Scientist: The target is O-acyl-ADP-ribose deacylase 1, with this sequence: MSAGIAAIFKKKFGGVQELLNQHKKTGDVAILKRETRYIYYLISKNKYFHKPTYDNLRKSLEAMKIHCLNNAVTHISMPKIGCGLDRLDWKKVSTMLEEVFEDTNIHITVYTL

The starting design is a 72-residue minibinder: MTAEELREMYRRMGKETLLRELEALIEAPIDNPLRIVAAQIALDVLAEKAAESGASEEERSYQSSYIIIVNN

Backbone model:
């Protein structure tokens, strides 16, 4: 593959690499800025073989909230976070979402298949 | 298609192909909410694959991340 073609591919498919290069730690958020939206990656585990904790998830959500408020975000779309083979209880996660965003005018929509 | 069916489809993909699929899902304009769910499932499967091969710094983000997409 020529150098020009590889550079074009890297540029078009670089979102995940851009997230990795931020080197965020558990309890934080990595952010992609796009022309019309933000994409948030919540970092919820210390090690791949650990379960995420509710405390670390809350910390990541607080970091996301701060960025949203600073950037005039009013709508968030998300999956049921924490669901990989149901490591976290969605009832507890949804309560946490309500608590974290209670003092904001941000609308959250949760999608499932 | 169910979440389990999609997860099995992603498990059958090679790691590199699935990574490109994830990047396509997160880079596309959000007009179909199922893309958000599919992206999370792809991340989960990439984390499984990374666990099998040992983690690098690049692979660790797959294991620790949830995708939330925001329209401004």
């Amino acid at each position: 593959m020529s150098a020009g073609i590889a550079a074009i591919f890297k540029k078009k498919f670089g979102g995940v690499q851009e997230l990795l290069n931020q080197h965020k730690k558990t309890g934080d958020v990595a952010i992609l800025k796009r022309e019309t939206r933000y994409i948030y990656y919540l970092i919820s585990k210390n090690k791949y073989f650990h379960k995420p904790t509710y405390d670390n998830l809350r910390k990541s959500l607080e970091a996301m909230k701060i960025h949203c408020l600073n950037n005039a975000v009013t709508h968030i779309s998300m999956p049921k976070i924490g669901c990989g083979l149901d490591r976290l209880d969605w009832k507890k996660v949804s309560t946490m979402l309500e608590e974290v965003f209670e003092d904001t005018n941000i609308h959250i929509t949760v999608y499932t298949l | 298609m169910t979440a389990e069916e999609l997860r099995e489809m992603y498990r059958r993909m090679g790691k590199e192909t699935l990574l490109r699929e994830l990047e396509a899902l997160i880079e596309a304009p959000i007009d179909n909410p199922l893309r958000i769910v599919a992206a999370q499932i792809a991340l989960d499967v990439l984390a499984e694959k990374a666990a099998e091969s040992g983690a690098s710094e690049e692979e660790r983000s797959y294991q620790s991340s949830y995708i939330i997409i925001v329209n401004n």

How does it sit?

Colleague: All the structures and outcomes here are computed predictions, untested by experiment. The binder's C-terminal strand pairs with the target's sheet, with Y66, I68 and V70 making backbone hydrogen bonds to target L42, Y40 and Y38. Binder helix 2 meets target F13, V16, R34 and R37, helix 3 lies against S77 to P79 and Y111 to L113, and helix 4 reaches V16, S44 and K45.

Scientist: What does R60→Y do in helix 4?

Colleague: The design is predicted to bind more tightly than the start. The arginine has no consistent partner, whereas tyrosine lies along the target's K45 to Y48 loop. Binder E57 also gains a salt bridge to target K47, and S61 meets N46. A neutral ring probably suits this lysine-bearing loop better than another positive charge. Y60 is carried forward.

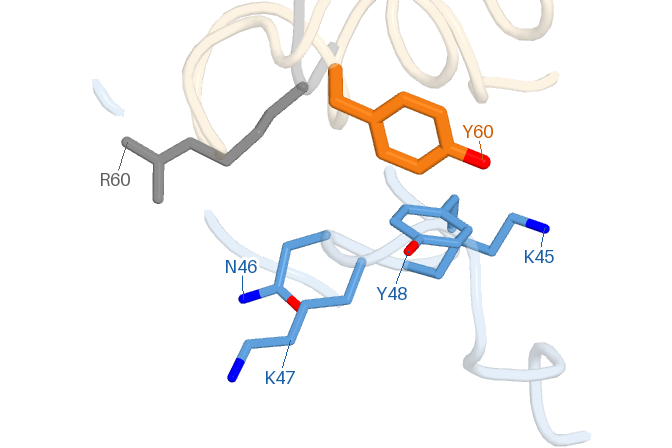
R60→Y beside target K45, N46, K47 and Y48, with the old side chain gray, the new one orange and target residues blue. Here and below, any dashes link polar atoms that lie close in one sampled model; the description keeps to bonds found in a majority of the models.

Scientist: And E57→D/S61→A, in the same helix?

Colleague: That comes out ahead of the best design so far in the prediction, and both substitutions stay. Aspartate preserves the salt bridge to target K47, and alanine still touches N46, so the contacts don't explain the gain. Alanine generally favors helices more than serine does, but neither change is tested alone.

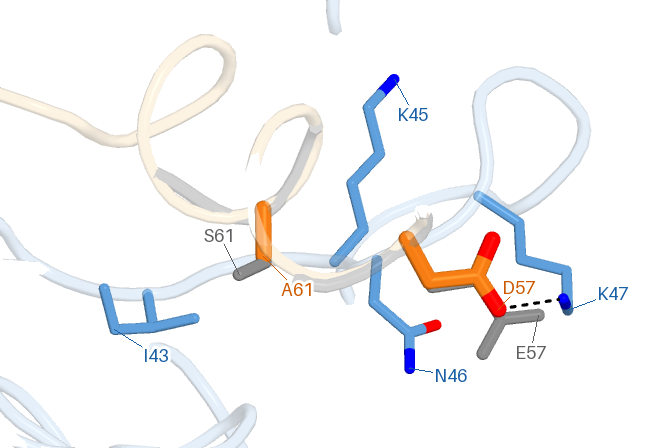
E57→D/S61→A with target I43, K45, N46 and K47.

Scientist: What about L22→F in helix 2?

Colleague: Predicted binding is about the same, so leucine stays. Phenylalanine rests against target Y41, which leucine only grazes. However, binder I67 and I69 lose contact with target I39, which may offset the new packing.

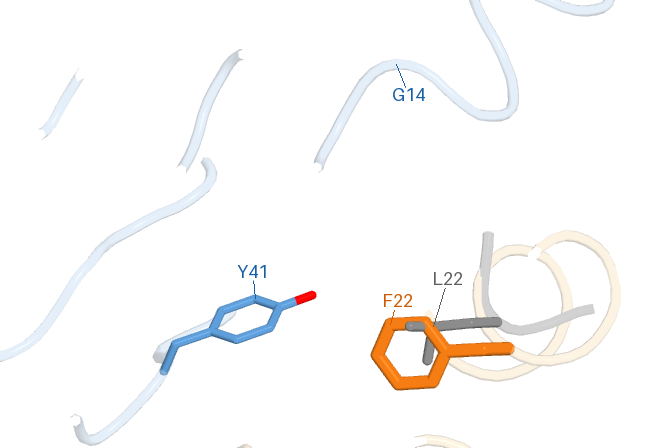
L22→F with target G14 and Y41.

Scientist: How does I41→F fare in helix 3?

Colleague: It comes out level in the prediction and is not kept. The larger ring turns a glancing touch on target L113 into a fuller hydrophobic contact, but this apparently adds little.

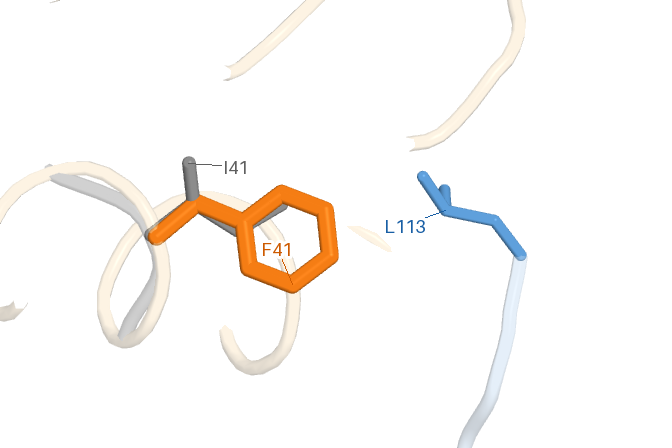
I41→F beside target L113.

Scientist: And I30→P, in the loop after helix 2?

Colleague: The design is expected to bind about as well, and I30 remains. Both side chains only brush target R37, so there seems to be little at stake in the exchange.

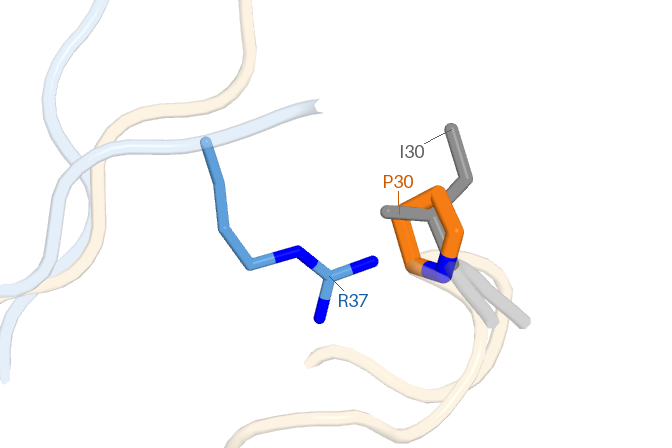
I30→P beside target R37.

Scientist: What happens with D57→Q/Y66→L, in helix 4 and the strand?

Colleague: This is expected to be a weaker binder, so both are dropped. Neutral glutamine gives up the salt bridge to target K47 and touches N46 instead. Leucine keeps the backbone pairing with target L42, but loses tyrosine's contacts with S44 and L57 and its hydrogen bond to D86. Either loss could be responsible.

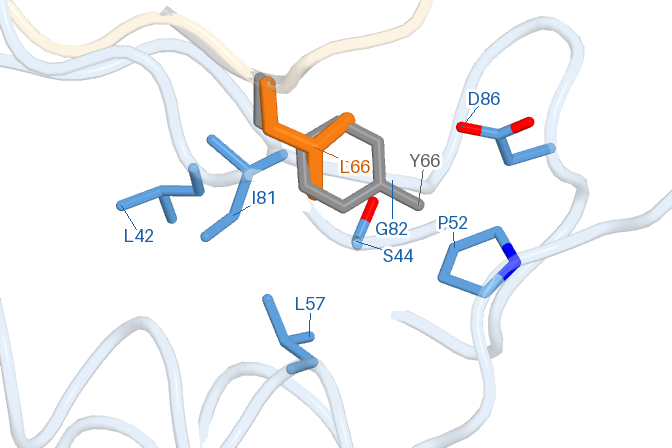
Y66→L among target L42, S44, P52, L57, I81, G82 and D86.

Scientist: What about I69→R in the strand?

Colleague: It is predicted to bind more tightly, and R69 joins the best design so far. Like isoleucine, arginine touches target I39 and pairs with the backbone of S77, but it also brings a positive charge near target R37, which would normally be unfavorable. The benefit may be indirect: binder E23 gains a salt bridge to target R34, and Y62 meets K24, although N72 loses a backbone bond. The local contacts alone don't account for it.

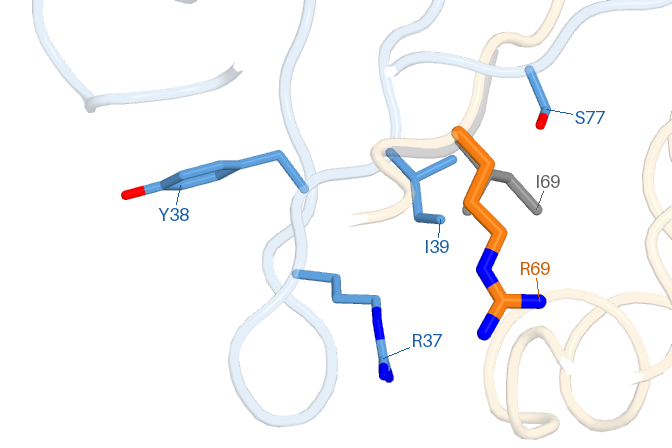
I69→R with target R37, Y38, I39 and S77.

Scientist: And E27→D/L34→E, in helices 2 and 3?

Colleague: The pair comes out ahead in the prediction and is carried forward. The shorter aspartate retains the salt bridge to target R34 while no longer sitting close to the negative charge of target E35. Binder E34 keeps leucine's contact with target Y111 but not L113. Relief of repulsion is a plausible reason, though the credit can't be assigned to either substitution.

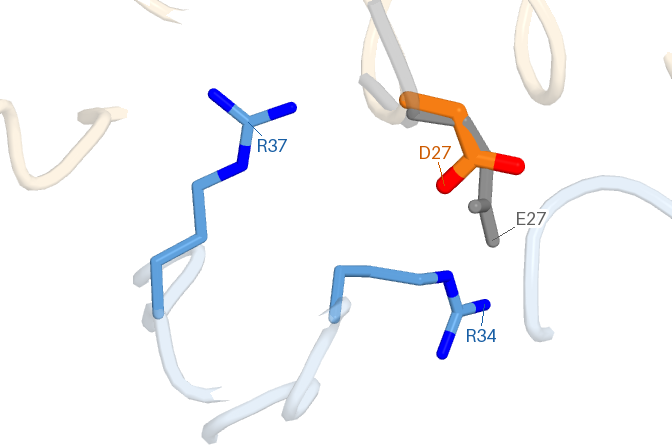
E27→D with target R34 and R37.

Scientist: What does Y66→D do alone?

Colleague: That design is expected to be a much weaker binder, so tyrosine stays. Aspartate keeps the strand pairing and bonds to the backbone of target G82, but no longer reaches S44 or L57. It also replaces the hydrogen bond to target D86 with a nearby like charge. A short acid seems poorly suited to a partly hydrophobic site that already holds an aspartate.

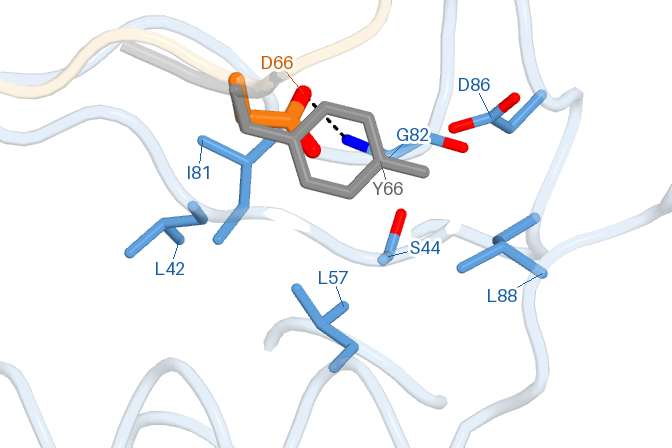
Y66→D among target L42, S44, L57, I81, G82, D86 and L88.

Scientist: How about D44→G/Y62→Q, in helices 3 and 4?

Colleague: It falls far behind in the prediction, and neither is kept. Binder Y62 hydrogen-bonds to the target backbone at L19, H23 and K24 and nestles against L20, A30 and I43. Glutamine retains only the K24 bond and contact with L19 and L20. D44 merely skims target L85, and glycine has no lasting contact, but it could also loosen the helix, so both may contribute.

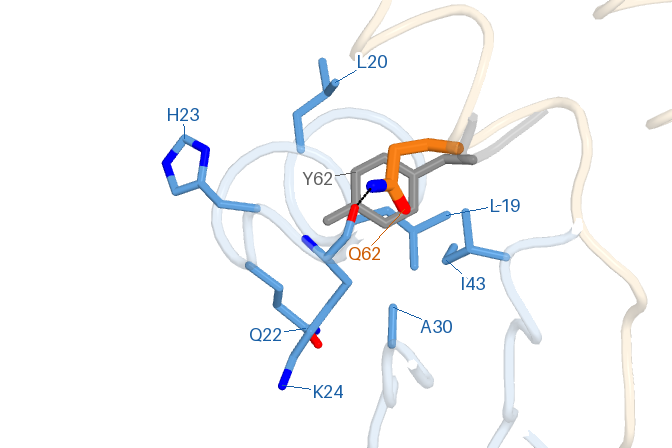
Y62→Q among target L19, L20, Q22, H23, K24, A30 and I43.

Scientist: And Y66→F/R69→I, both in the strand?

Colleague: Predicted binding is much weaker, so Y66 and R69 remain. Phenylalanine keeps the ring's contacts and adds target P52, but has no hydroxyl to bond with D86. Isoleucine touches target R37 and I39 and removes the like charge, yet it undoes a substitution that helped earlier. The hydroxyl may matter, but this pair doesn't isolate it.

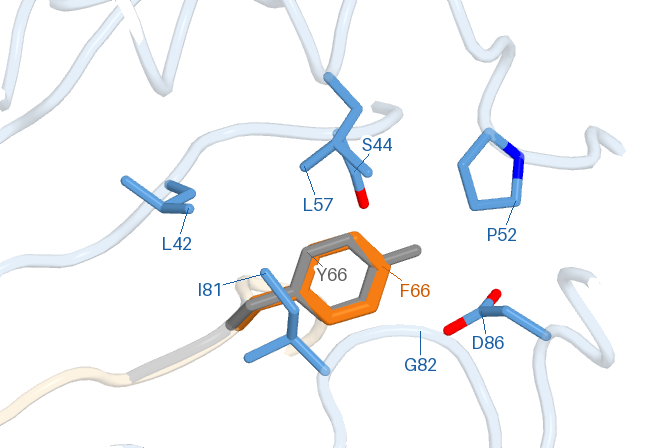
Y66→F among target L42, S44, P52, L57, I81, G82 and D86.

Scientist: What about E16→D/S65→E, in helix 2 and just before the strand?

Colleague: The design is predicted to bind far more weakly and is set aside. D16 loses glutamate's faint touch on target F13. Where serine lies against target Y41, E65 gains a salt bridge to K45 and a backbone bond to L42, but approaches negatively charged D86. The binder shifts, and its E23 loses bonds to target G14 and R34. That disruption may outweigh the new bonds.

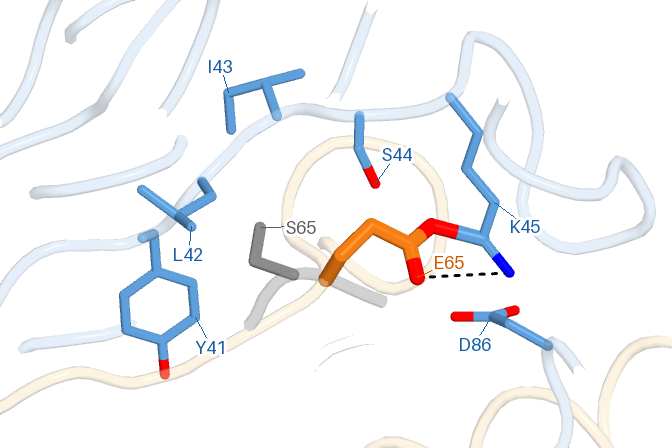
S65→E with target Y41, L42, I43, S44, K45 and D86.

Scientist: How does E58→L do in helix 4?

Colleague: It comes out well behind in the prediction, so glutamate stays. Both residues touch target L20, and leucine also lies against H23, but it cannot make glutamate's hydrogen bond to that histidine. This suggests the spot needs a polar partner more than added hydrophobic contact.

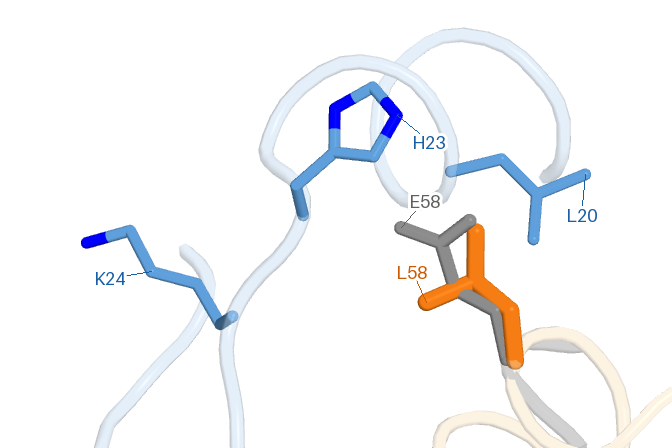
E58→L with target L20, H23 and K24.

Scientist: And A28→G, just after helix 2?

Colleague: The prediction is essentially unchanged, and alanine is retained. This residue hydrogen-bonds to target R37 through its backbone, which glycine does too, so the methyl group seems dispensable.

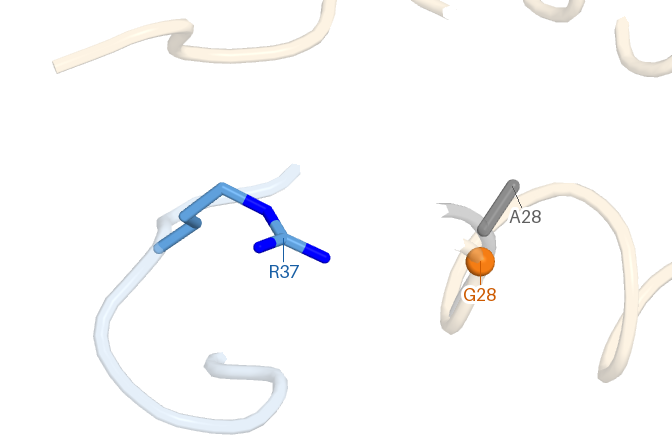
A28→G beside target R37.

Scientist: What does Q40→I do in helix 3?

Colleague: The design is expected to be a far weaker binder and is discarded. Glutamine rests against target P79, but with isoleucine the prediction cannot place the binder reliably. A stiff, branched side chain may fit poorly here, though there are no dependable new contacts to show why.

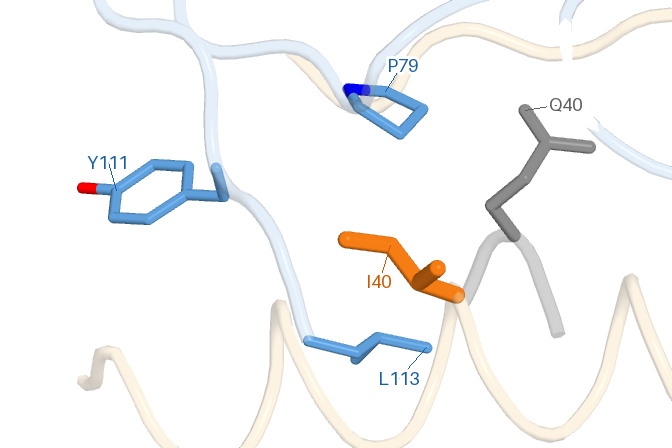
Q40→I with target P79, Y111 and L113.

Scientist: What about R20→Q in helix 2?

Colleague: It is predicted to bind much more weakly, so R20 stays. Arginine lies against target F13, and glutamine makes no persistent contact. Further away, binder N71 loses its backbone bond to target H75. Arginine's length and charge can suit an aromatic partner, and that contact may help seat the binder.

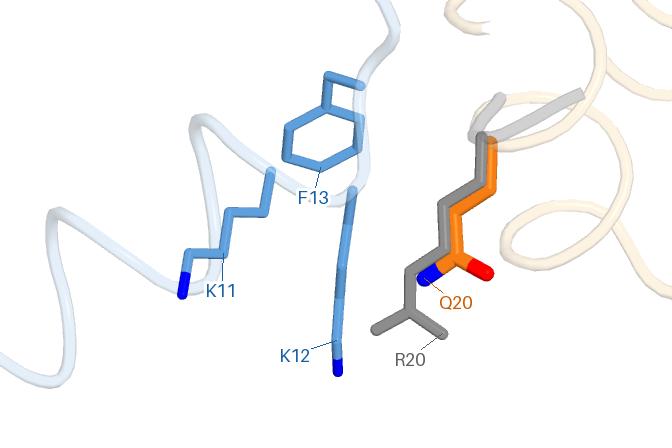
R20→Q with target K11, K12 and F13.

Scientist: And Y60→L/N71→M, in helix 4 and just past the strand?

Colleague: That lands far behind in the prediction, and both are dropped. Leucine reaches only Y48 of the target loop that tyrosine covers, and binder D57 and A61 lose packing against K47 and N46. Methionine keeps the backbone bond to target H75 but loses asparagine's hydrogen bond to S77. Both sites give something up, so the cause is unresolved.

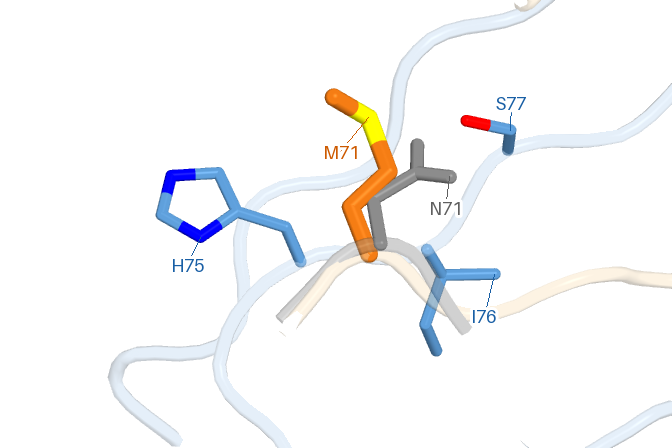
N71→M with target H75, I76 and S77.

Scientist: How does I67→F fare in the strand?

Colleague: It is expected to be a much weaker binder, so I67 remains. Isoleucine touches both target I39 and Y41, while phenylalanine keeps only I39. Binder I68 also loses target I76, and N71 its backbone bond to H75. The bulky ring may disturb how the strand sits, where a compact, branched residue fits.

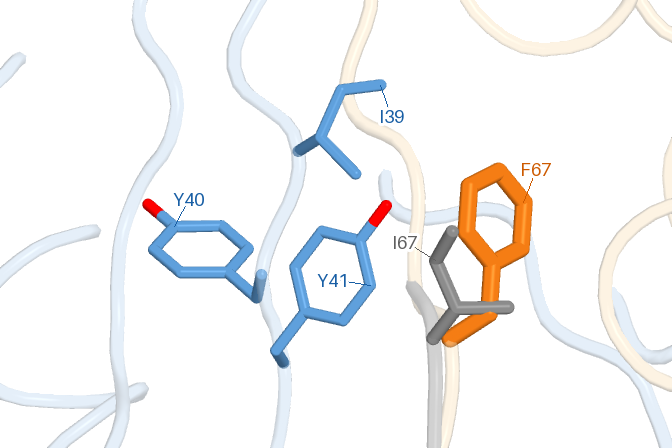
I67→F with target I39, Y40 and Y41.

Scientist: And R20→F in helix 2?

Colleague: This comes out behind in the prediction, though by less than glutamine, and is not kept. Phenylalanine also fails to hold arginine's contact with target F13, and the bond from binder N71 to H75 again goes. Binder D31 gains a salt bridge to target R37, which may soften the loss. Simply offering one aromatic ring to another doesn't appear to be enough.

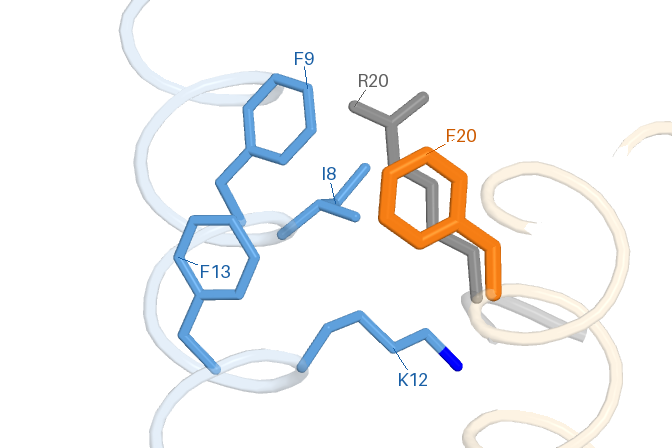
R20→F with target I8, F9, K12 and F13.

Scientist: Which design is best overall?

Colleague: The one carrying E27→D/L34→E/E57→D/R60→Y/S61→A/I69→R. It is predicted to bind far more tightly than the start, with a confidently modelled interface. Its sequence is: MTAEELREMYRRMGKETLLRELEALIDAPIDNPERIVAAQIALDVLAEKAAESGASDEEYAYQSSYIIRVNN

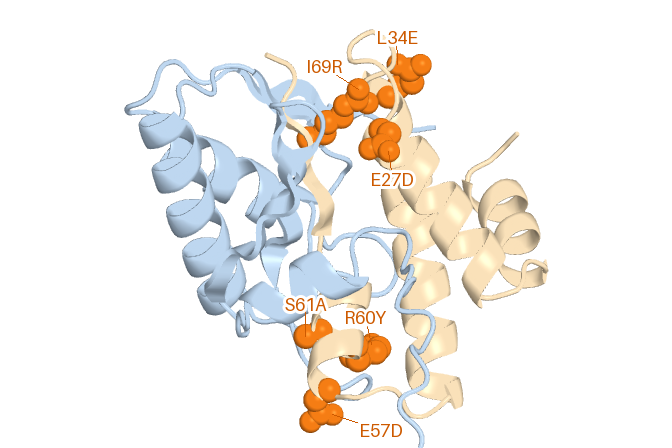
The final complex, with the target pale blue, the binder pale orange and side chains that differ from the start as orange spheres.

Scientist: So what does this target want from a binder?

Colleague: The predictions favor a strand paired with the target's sheet, with compact hydrophobic residues at binder 67, 68 and 70. They favor tyrosine at 60, along the target's K45 to Y48 loop, and at 66, where the ring meets L42, L57 and I81 and the hydroxyl reaches D86. Y62 and N71 also look worth keeping for their hydrogen bonds, though each is changed only in a pair.

Around that core, the preferred design has acids at binder 23 and 27 facing target R34, at 57 facing K47, and at 58 bonding to H23. It has arginine at 20 against target F13, glutamine at 40 against P79, and arginine at 69 despite nearby R37. Binder I36 and V37 supply hydrophobic contact around target P79 and Y111 to L113.

The predictions argue against placing acids near target D86, enlarging binder I67, shrinking the tyrosines, or replacing E58 or Q40 with hydrophobic residues. Added bulk at binder 22 or 41 and the changes at 28 and 30 bring no predicted gain, so an extra contact is not by itself a sign of a better design.